# Shaping a minibinder against the FMN reductase NtaB

The target is NtaB, a bacterial NADH-dependent FMN reductase, and the sequence used here may be one domain of it. The site spans helices, strands and loops, with a patch of alanines and phenylalanines alongside several arginines and lysines.

Target sequence: MSNLWTNQDLDPAMLRKAFGVFPTGVVAVAAEVDGALTGLAASSFTSVSLDPPLVSFSVANTSKTWPDLRRAAHLGVTILADHHSDVCRQLAGPVDHRFDGIALKASEEGAVTLNEGLARFDTTIYREVEAGDHIIVLLELHAVEHPESGSPLIFHKSGFGRLAV

Starting minibinder, 91 residues: SRDLEFLNKMIELIEEFVEEAPAAEDFIDEMLDLYEEYGGIDDEDLEDFYEYLKTVKENHPGDELQMRLAIGVAIGDTAERAEELVEELSQ

Modelled complex:
Amino acid sequence: MSNLWTNQDLDPAMLRKAFGVFPTGVVAVAAEVDGALTGLAASSFTSVSLDPPLVSFSVANTSKTWPDLRRAAHLGVTILADHHSDVCRQLAGPVDHRFDGIALKASEEGAVTLNEGLARFDTTIYREVEAGDHIIVLLELHAVEHPESGSPLIFHKSGFGRLAV
Amino acid sequence: SRDLEFLNKMIELIEEFVEEAPAAEDFIDEMLDLYEEYGGIDDEDLEDFYEYLKTVKENHPGDELQMRLAIGVAIGDTAERAEELVEELSQ
Repeated sequence: MSNLWTNQDLDPAMLRKAFGVFPTGVVAVAAEVDGALTGLAASSFTSVSLDPPLVSFSVANTSKTWPDLRRAAHLGVTILADHHSDVCRQLAGPVDHRFDGIALKASEEGAVTLNEGLARFDTTIYREVEAGDHIIVLLELHAVEHPESGSPLIFHKSGFGRLAV
Repeated sequence: SRDLEFLNKMIELIEEFVEEAPAAEDFIDEMLDLYEEYGGIDDEDLEDFYEYLKTVKENHPGDELQMRLAIGVAIGDTAERAEELVEELSQ
């Protein structure tokens, strides 16, 4: 029997291709920090626990946004709808226009969520876990809004897509 | 034409990104180098893409997953626009 796993060179290109086959949703993680809106989009969101209620996402050790974002008292998390690809583009764009024209809500504690998302969470950092070249950020949920209809924004093979109806 | 060469190379880089999954920062650098070599093109959407990629690199240095997500949001529309222009210029 040949060993199908004899190639042990886990080169980054092969890993990026393999990871890309797994389709994900996309979330926006945002907050008001020192009077300014800050946030990022992430494709690594997952549910973790019901008791306590936890979700997670991963952020690179080199992130320029996370050091500021993590200073927020509360973090808003929005599961993005298929019409929110423009929001992802805008969040990646110039800092001074990152939130222009985006319909959003800020809580008293500074959690920022998008009004037309499929779900919105008010959270605080439960734990940050070192995980190689990333940090896994565990967030404890304090509030959830989830009556909104719509289809999810899908990230797959390094491109954006949508669910078929 | 020189615009056709630019557009075809842009499409090839995008296809390579999707098919071969090169590092996101390498894709950005190659695309920016392509714009610099050819001087860009007289098209608002494609010139916005150039500025967008510069911003992505500035905002997410060394952050492979964030850059890959940011590229992913833009390359479908960009390839479509580039293909439209190739069709127009090839007539």

All structures and binding effects described here are computed, not measured. Each design is made from the best sequence so far, called the template, and compared with it.

## The binder's loops and their flanking helices

Binder Ala21 rests against target Arg16 and Lys17, with a backbone hydrogen bond to Arg16. Binder Pro22 grazes that arginine, and binder Tyr52 lies on target Arg89 and Ala92. Would A21W/P22D/Y52D make the binder hold the target any differently?

Yes, predicted binding is far weaker. The variant cannot be placed reliably, so its contacts are unknown. Crowding at position 21 or loss of the tyrosine ring could be responsible, but the substitutions cannot be separated.

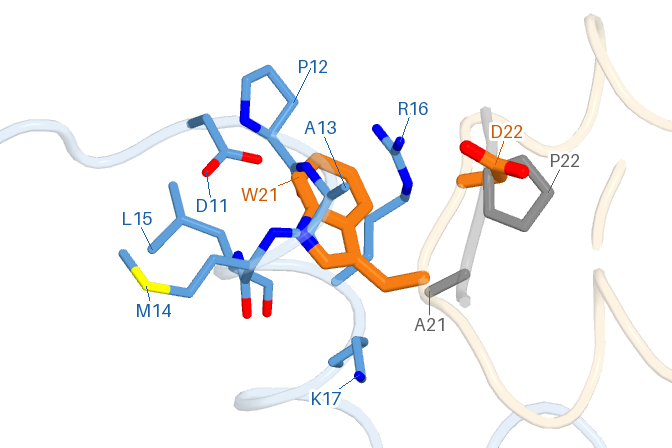
A21W/P22D laid onto the earlier design's pose, with old side chains in gray, new ones in orange and target Asp11 through Lys17 in blue. The close-ups each come from a single predicted structure, whose polar contacts are dashed; the discussion ignores those that don't recur across predictions.

If the binder carried only A21F, replacing the methyl group that meets target Arg16 and Lys17, would binding get stronger?

No, it is predicted to weaken greatly, again with no dependable pose. One ring is enough to do this, which suggests that the loop lies too close to the target helix to accept bulk.

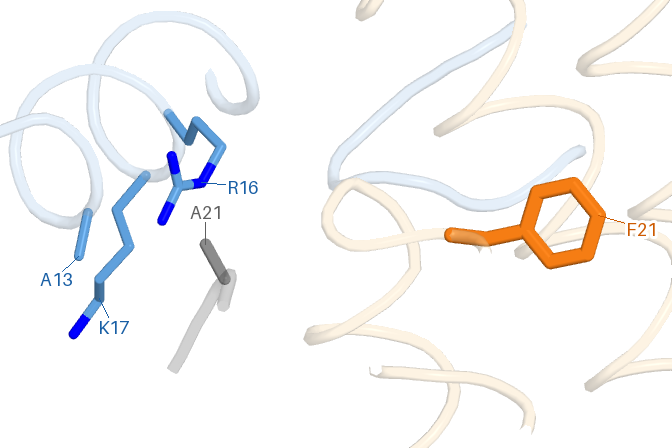
A21F laid onto the earlier design's pose, beside target Ala13, Arg16 and Lys17.

Binder Glu20, in helix 1, skims target Ala13 and Lys17. Binder Gly72, in helix 4, lightly meets target Phe155, Ser158, Gly159 and Phe160. Would swapping the template for E20R/G72F improve the design?

No, it is a large predicted setback, and no convincing complex emerges. Arginine may be repelled by Lys17, or phenylalanine may not fit where glycine allowed a close approach.

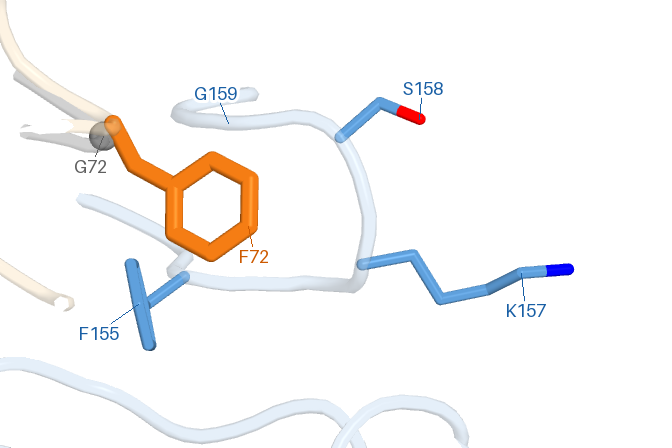
G72F with target Phe155, Lys157, Ser158 and Gly159.

Binder Asn59, in helix 3, hydrogen-bonds to the backbone of target Ala92 and Gly93. The binder's loop residue Asp63 touches target Ala60, while its Glu20 skims target Ala13 and Lys17. Does E20W/N59D/D63R loosen the binder's hold?

Yes, the predicted hold is greatly reduced, and the pose is uncertain. Aspartate cannot donate hydrogen bonds as asparagine does, which is one possible cause, but either of the large new side chains could also interfere.

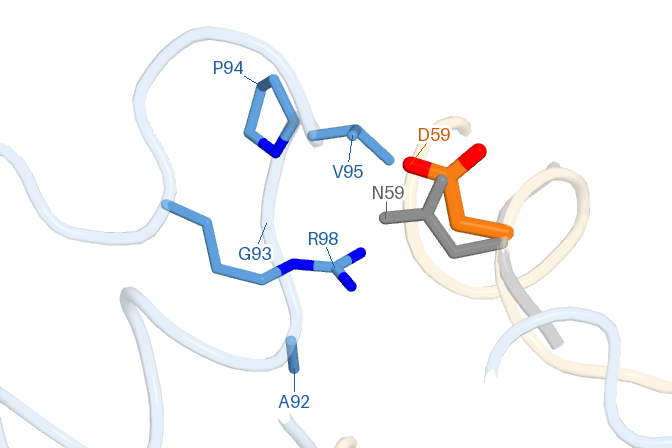
N59D with target Ala92 through Val95 and Arg98.

Binder Ala23 brushes target Arg16, and binder Tyr52 covers target Arg89 and Ala92. The binder's loop residue Pro61 leans on target Lys64 and makes a backbone hydrogen bond to target Thr62. Would A23D/Y52G/P61E bind any differently from the template?

Yes, it is predicted to bind far more weakly, with no trustworthy placement. Glycine removes a packing surface and tends to destabilize helices, while replacing proline can slacken a loop, though no single cause is established. The starting sequence remains the template.

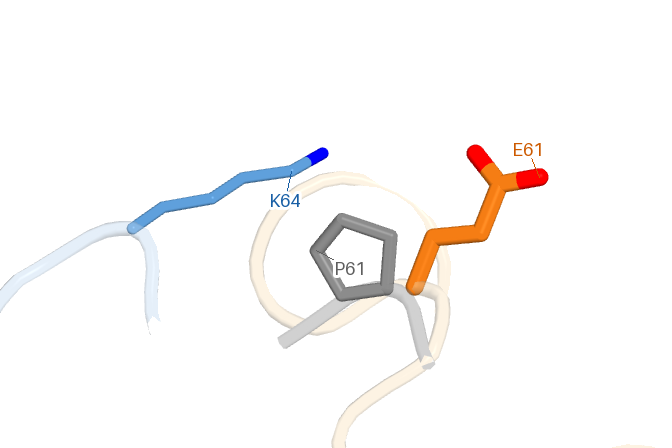
P61E beside target Lys64.

## Contacts with the Gly93 loop and the target's helices

Binder Thr55, in helix 3, sits against target Gly93 and Pro94. Binder Glu30 and Glu83 have no lasting contact with the target. Would moving to E30D/T55V/E83R be an improvement?

Yes, predicted binding improves, and this design becomes the template. Val55 keeps the same partners, while Asp30 and Arg83 stay out of contact. Valine has threonine's shape without its hydroxyl, which may suit the nonpolar proline ring, but the other substitutions could contribute indirectly.

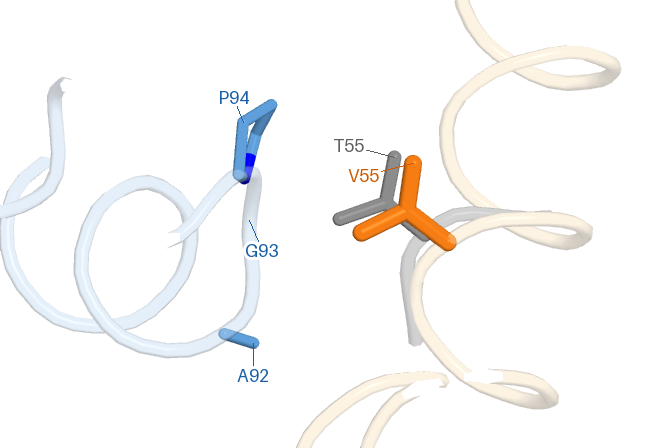
T55V with target Ala92, Gly93 and Pro94.

Binder Ala21 still nestles against target Arg16 and Lys17, both positively charged. Does A21E reduce how well the binder holds on?

Yes, the modelled hold is weaker. Glu21 keeps alanine's contacts and adds a hydrogen bond to target Ser158, while binder Pro61 gains a backbone bond to target Thr62. These contacts do not explain the loss. Taken with the aromatic variants, the result suggests a confined spot best suited to a small residue.

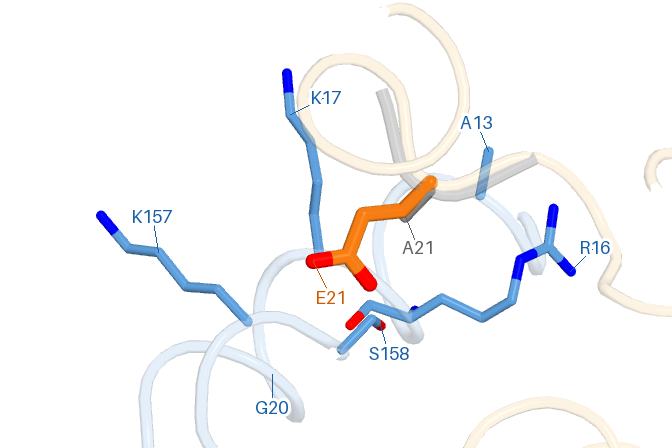
A21E with target Arg16, Lys17, Ser158 and nearby residues.

Binder Val73, in helix 4, presses against target Ser85, Cys88, Arg89 and Phe160. Would V73A change how the binder holds the target?

Yes, predicted binding is far stronger, and this is the new template. Ala73 gives up Ser85, keeps the other partners and adds a backbone hydrogen bond to Arg89. Binder Ala74 now reaches that arginine too. The smaller side chain probably lets helix 4 settle closer to the target.

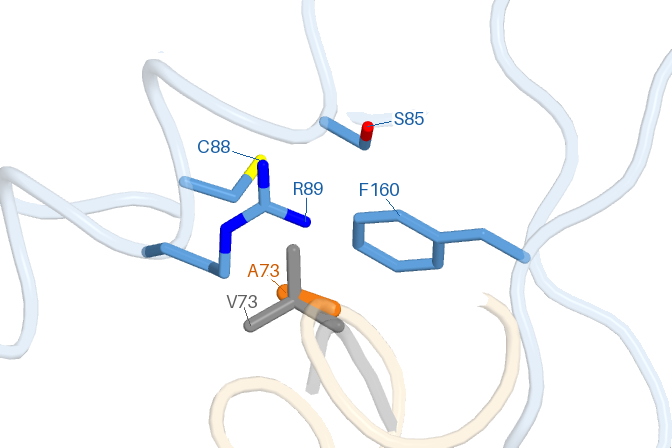
V73A with target Ser85, Cys88, Arg89 and Phe160.

## Binder helix 1 and the face of helix 4

Binder Leu4, in helix 1, makes no consistent contact with the target. If the binder carried L4I, would binding strengthen?

No, it is expected to stay about the same, so the template is kept. Ile4 is also off the interface, where exchanging similar hydrophobic residues probably matters little.

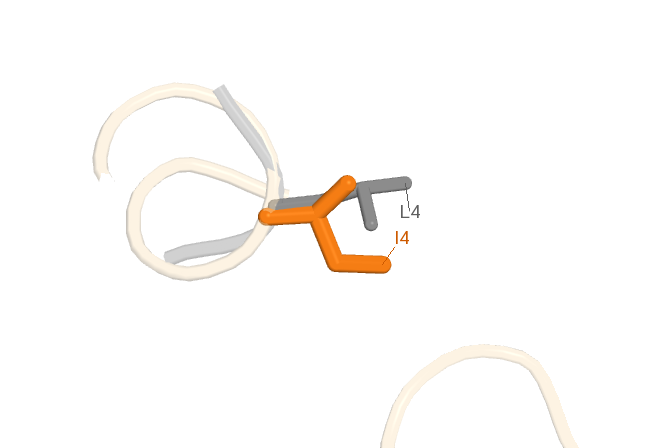
L4I, with no target residue near enough to draw.

In helix 4, binder Leu65 lies against target His134. Binder Ala73 meets target Cys88, Arg89 and Phe160, with a backbone bond to Arg89. Would trading the template for L65S/A73V improve matters?

No, the prediction is a lateral change, and neither substitution is carried forward from this design. Ser65 hydrogen-bonds to His134, and binder Gly62 gains a backbone bond to target Thr62. Val73 regains target Ser85 but loses Cys88 and the bond to Arg89, and binder Ala74 leaves that arginine. Since valine was much less favorable here before, the two substitutions may offset each other.

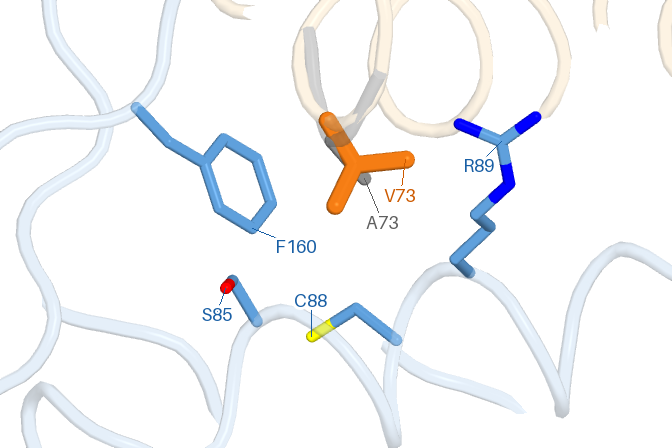
A73V with target Ser85, Cys88, Arg89 and Phe160.

In the template, binder Glu19 of helix 1 only grazes target Lys17. Does E19Q weaken the hold?

No, the computed hold is essentially unaffected, and the template stands. Gln19 makes a backbone hydrogen bond to Lys17, as Glu19 did in the starting design. The side chain's charge seems to contribute little.

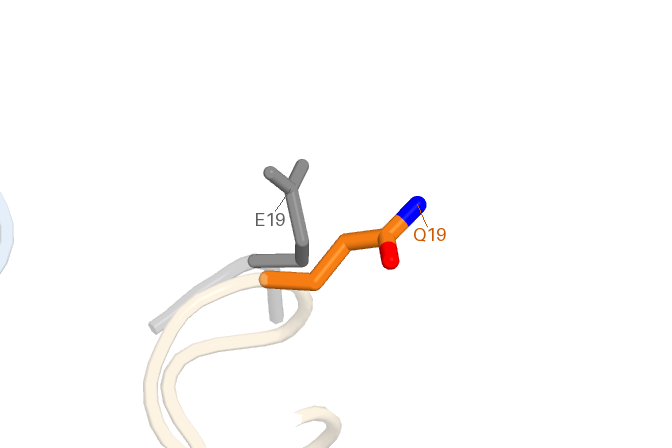
E19Q, with no target residue close enough to show.

Binder Asp45, in helix 3, has no stable target partner, while binder Leu65 rests on target His134. Would D45E/L65S bind any differently from the template?

Yes, it is predicted to bind more strongly, and it becomes the template. Glu45 stays out of contact, while the bonds from binder Ser65 to target His134 and from binder Gly62 to target Thr62 appear again. A small polar residue may suit the histidine and let the adjoining loop settle. Both serine designs fit this reading, although neither tests L65S alone.

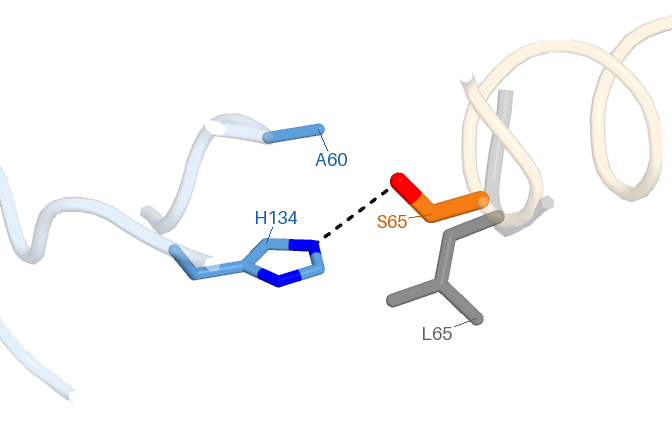
L65S with target Ala60 and His134.

## Around target Ala92 and the neighboring surfaces

Binder Val56, in helix 3, makes glancing contact with target Ala92, and binder Gly62 has its backbone bond to target Thr62. With V56I/G62Q, would binding get stronger?

No, modelled binding stays about the same, and the template is unchanged. Ile56 still only brushes Ala92, and Gln62 keeps the backbone bond, which apparently does not require glycine.

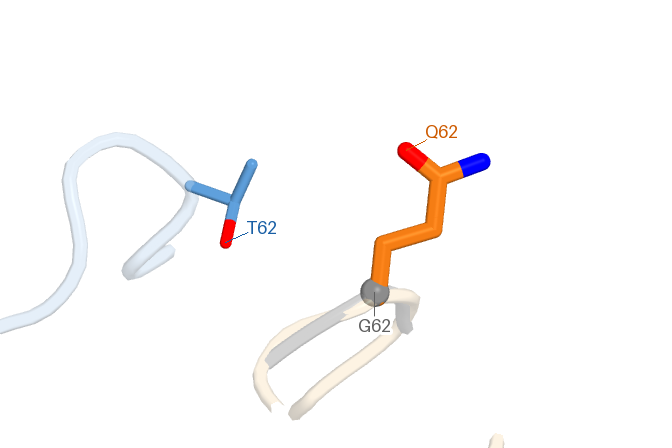
G62Q beside target Thr62.

Binder Val55 touches target Gly93 and Pro94. Would replacing the template with V55L be a step forward?

No, it is predicted to be a sideways move, so valine stays. Leu55 keeps Pro94 but loses Gly93, and binder His60 comes to rest on target Ala92. Hydrogen bonds from binder Glu58 to target Lys64 and from binder Asn59 to target Gly93 disappear. The longer side chain seems to redistribute contacts without a net gain.

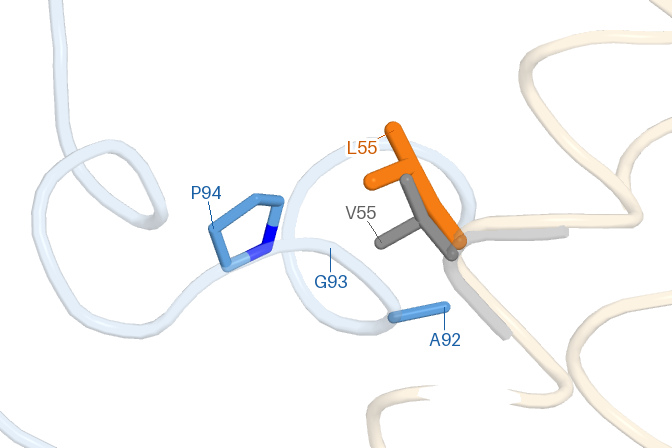
V55L with target Ala92, Gly93 and Pro94.

Binder Ala73 sits among target Cys88, Arg89 and Phe160. Does A73M reduce the binder's grip?

Yes, the predicted grip is far weaker, and alanine stays. Met73 touches the same residues, so the contacts alone do not account for the drop. As with valine, extra volume probably keeps helix 4 from seating closely.

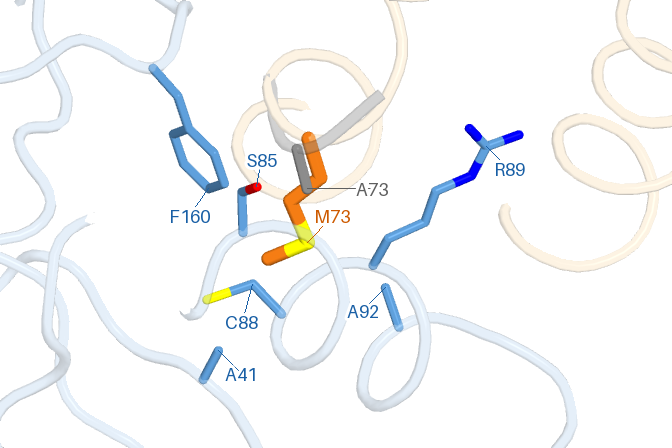
A73M with target Ala41, Ser85, Cys88, Arg89, Ala92 and Phe160.

Binder His60, in the loop after helix 3, just reaches target Ala92. Would H60Y make any difference to binding?

No, essentially none is predicted, and the template is retained. Tyr60 lies more fully against Ala92, and binder Asn59 gains a hydrogen bond to that alanine's backbone. Why these additions bring no benefit is unclear.

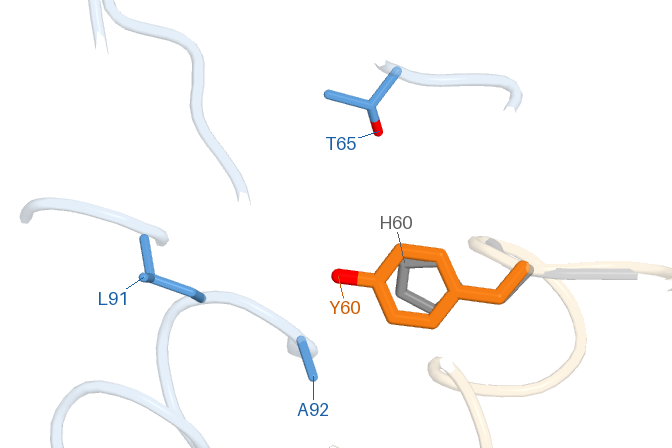
H60Y with target Thr65, Leu91 and Ala92.

## The whole interface

The best design overall carries E30D/D45E/T55V/L65S/V73A/E83R. It is predicted to bind far better than the starting sequence, and its interface is modelled with confidence.

Final sequence: SRDLEFLNKMIELIEEFVEEAPAAEDFIDDMLDLYEEYGGIDDEELEDFYEYLKVVKENHPGDESQMRLAIGAAIGDTAERARELVEELSQ

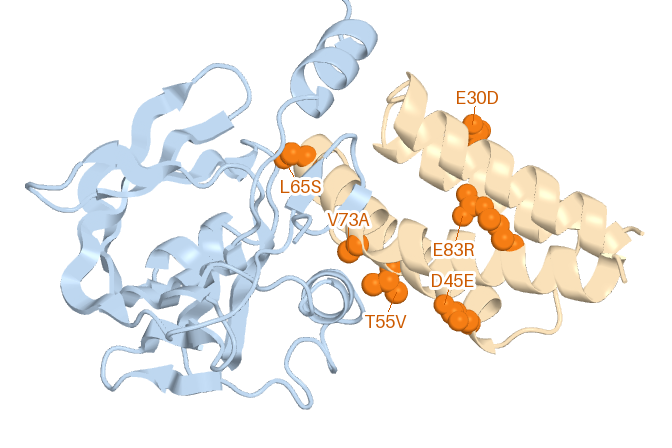
The final complex, with the target in pale blue, the binder in pale orange and side chains that differ from the start as orange spheres.

The predictions favor a closely seated helix 4. The clearest preference is for alanine at binder position 73, facing target Cys88, Arg89 and Phe160. Alanine is also favored at binder position 21, against target Arg16 and Lys17. A small hydrogen-bonding serine at 65, opposite target His134, and a nonpolar valine at 55, on target Gly93 and Pro94, appear in improved designs, though each arrived with other substitutions.

Several unchanged residues complete the modelled interface. Binder Leu69 supplies hydrophobic contact with target Ala41, Ala42, Phe155 and Phe160, and the ring of binder Tyr52 covers target Arg89, Ala92 and Gly93. The amides of binder Asn59 and Gln66 bond to the target backbone, while binder Glu20 and Glu64 form salt bridges with target Lys17 and Arg16, respectively. None was varied alone, so their roles are inferred from the structure.

The predictions argue against valine or methionine at binder position 73, and against aromatic residues or glutamate at 21. Less directly, they discourage bulk at 72 and the removal of binder Tyr52, Asn59 or Pro61. On this surface, they favor keeping side chains small where the proteins come closest, and an added contact does not by itself mean stronger predicted binding.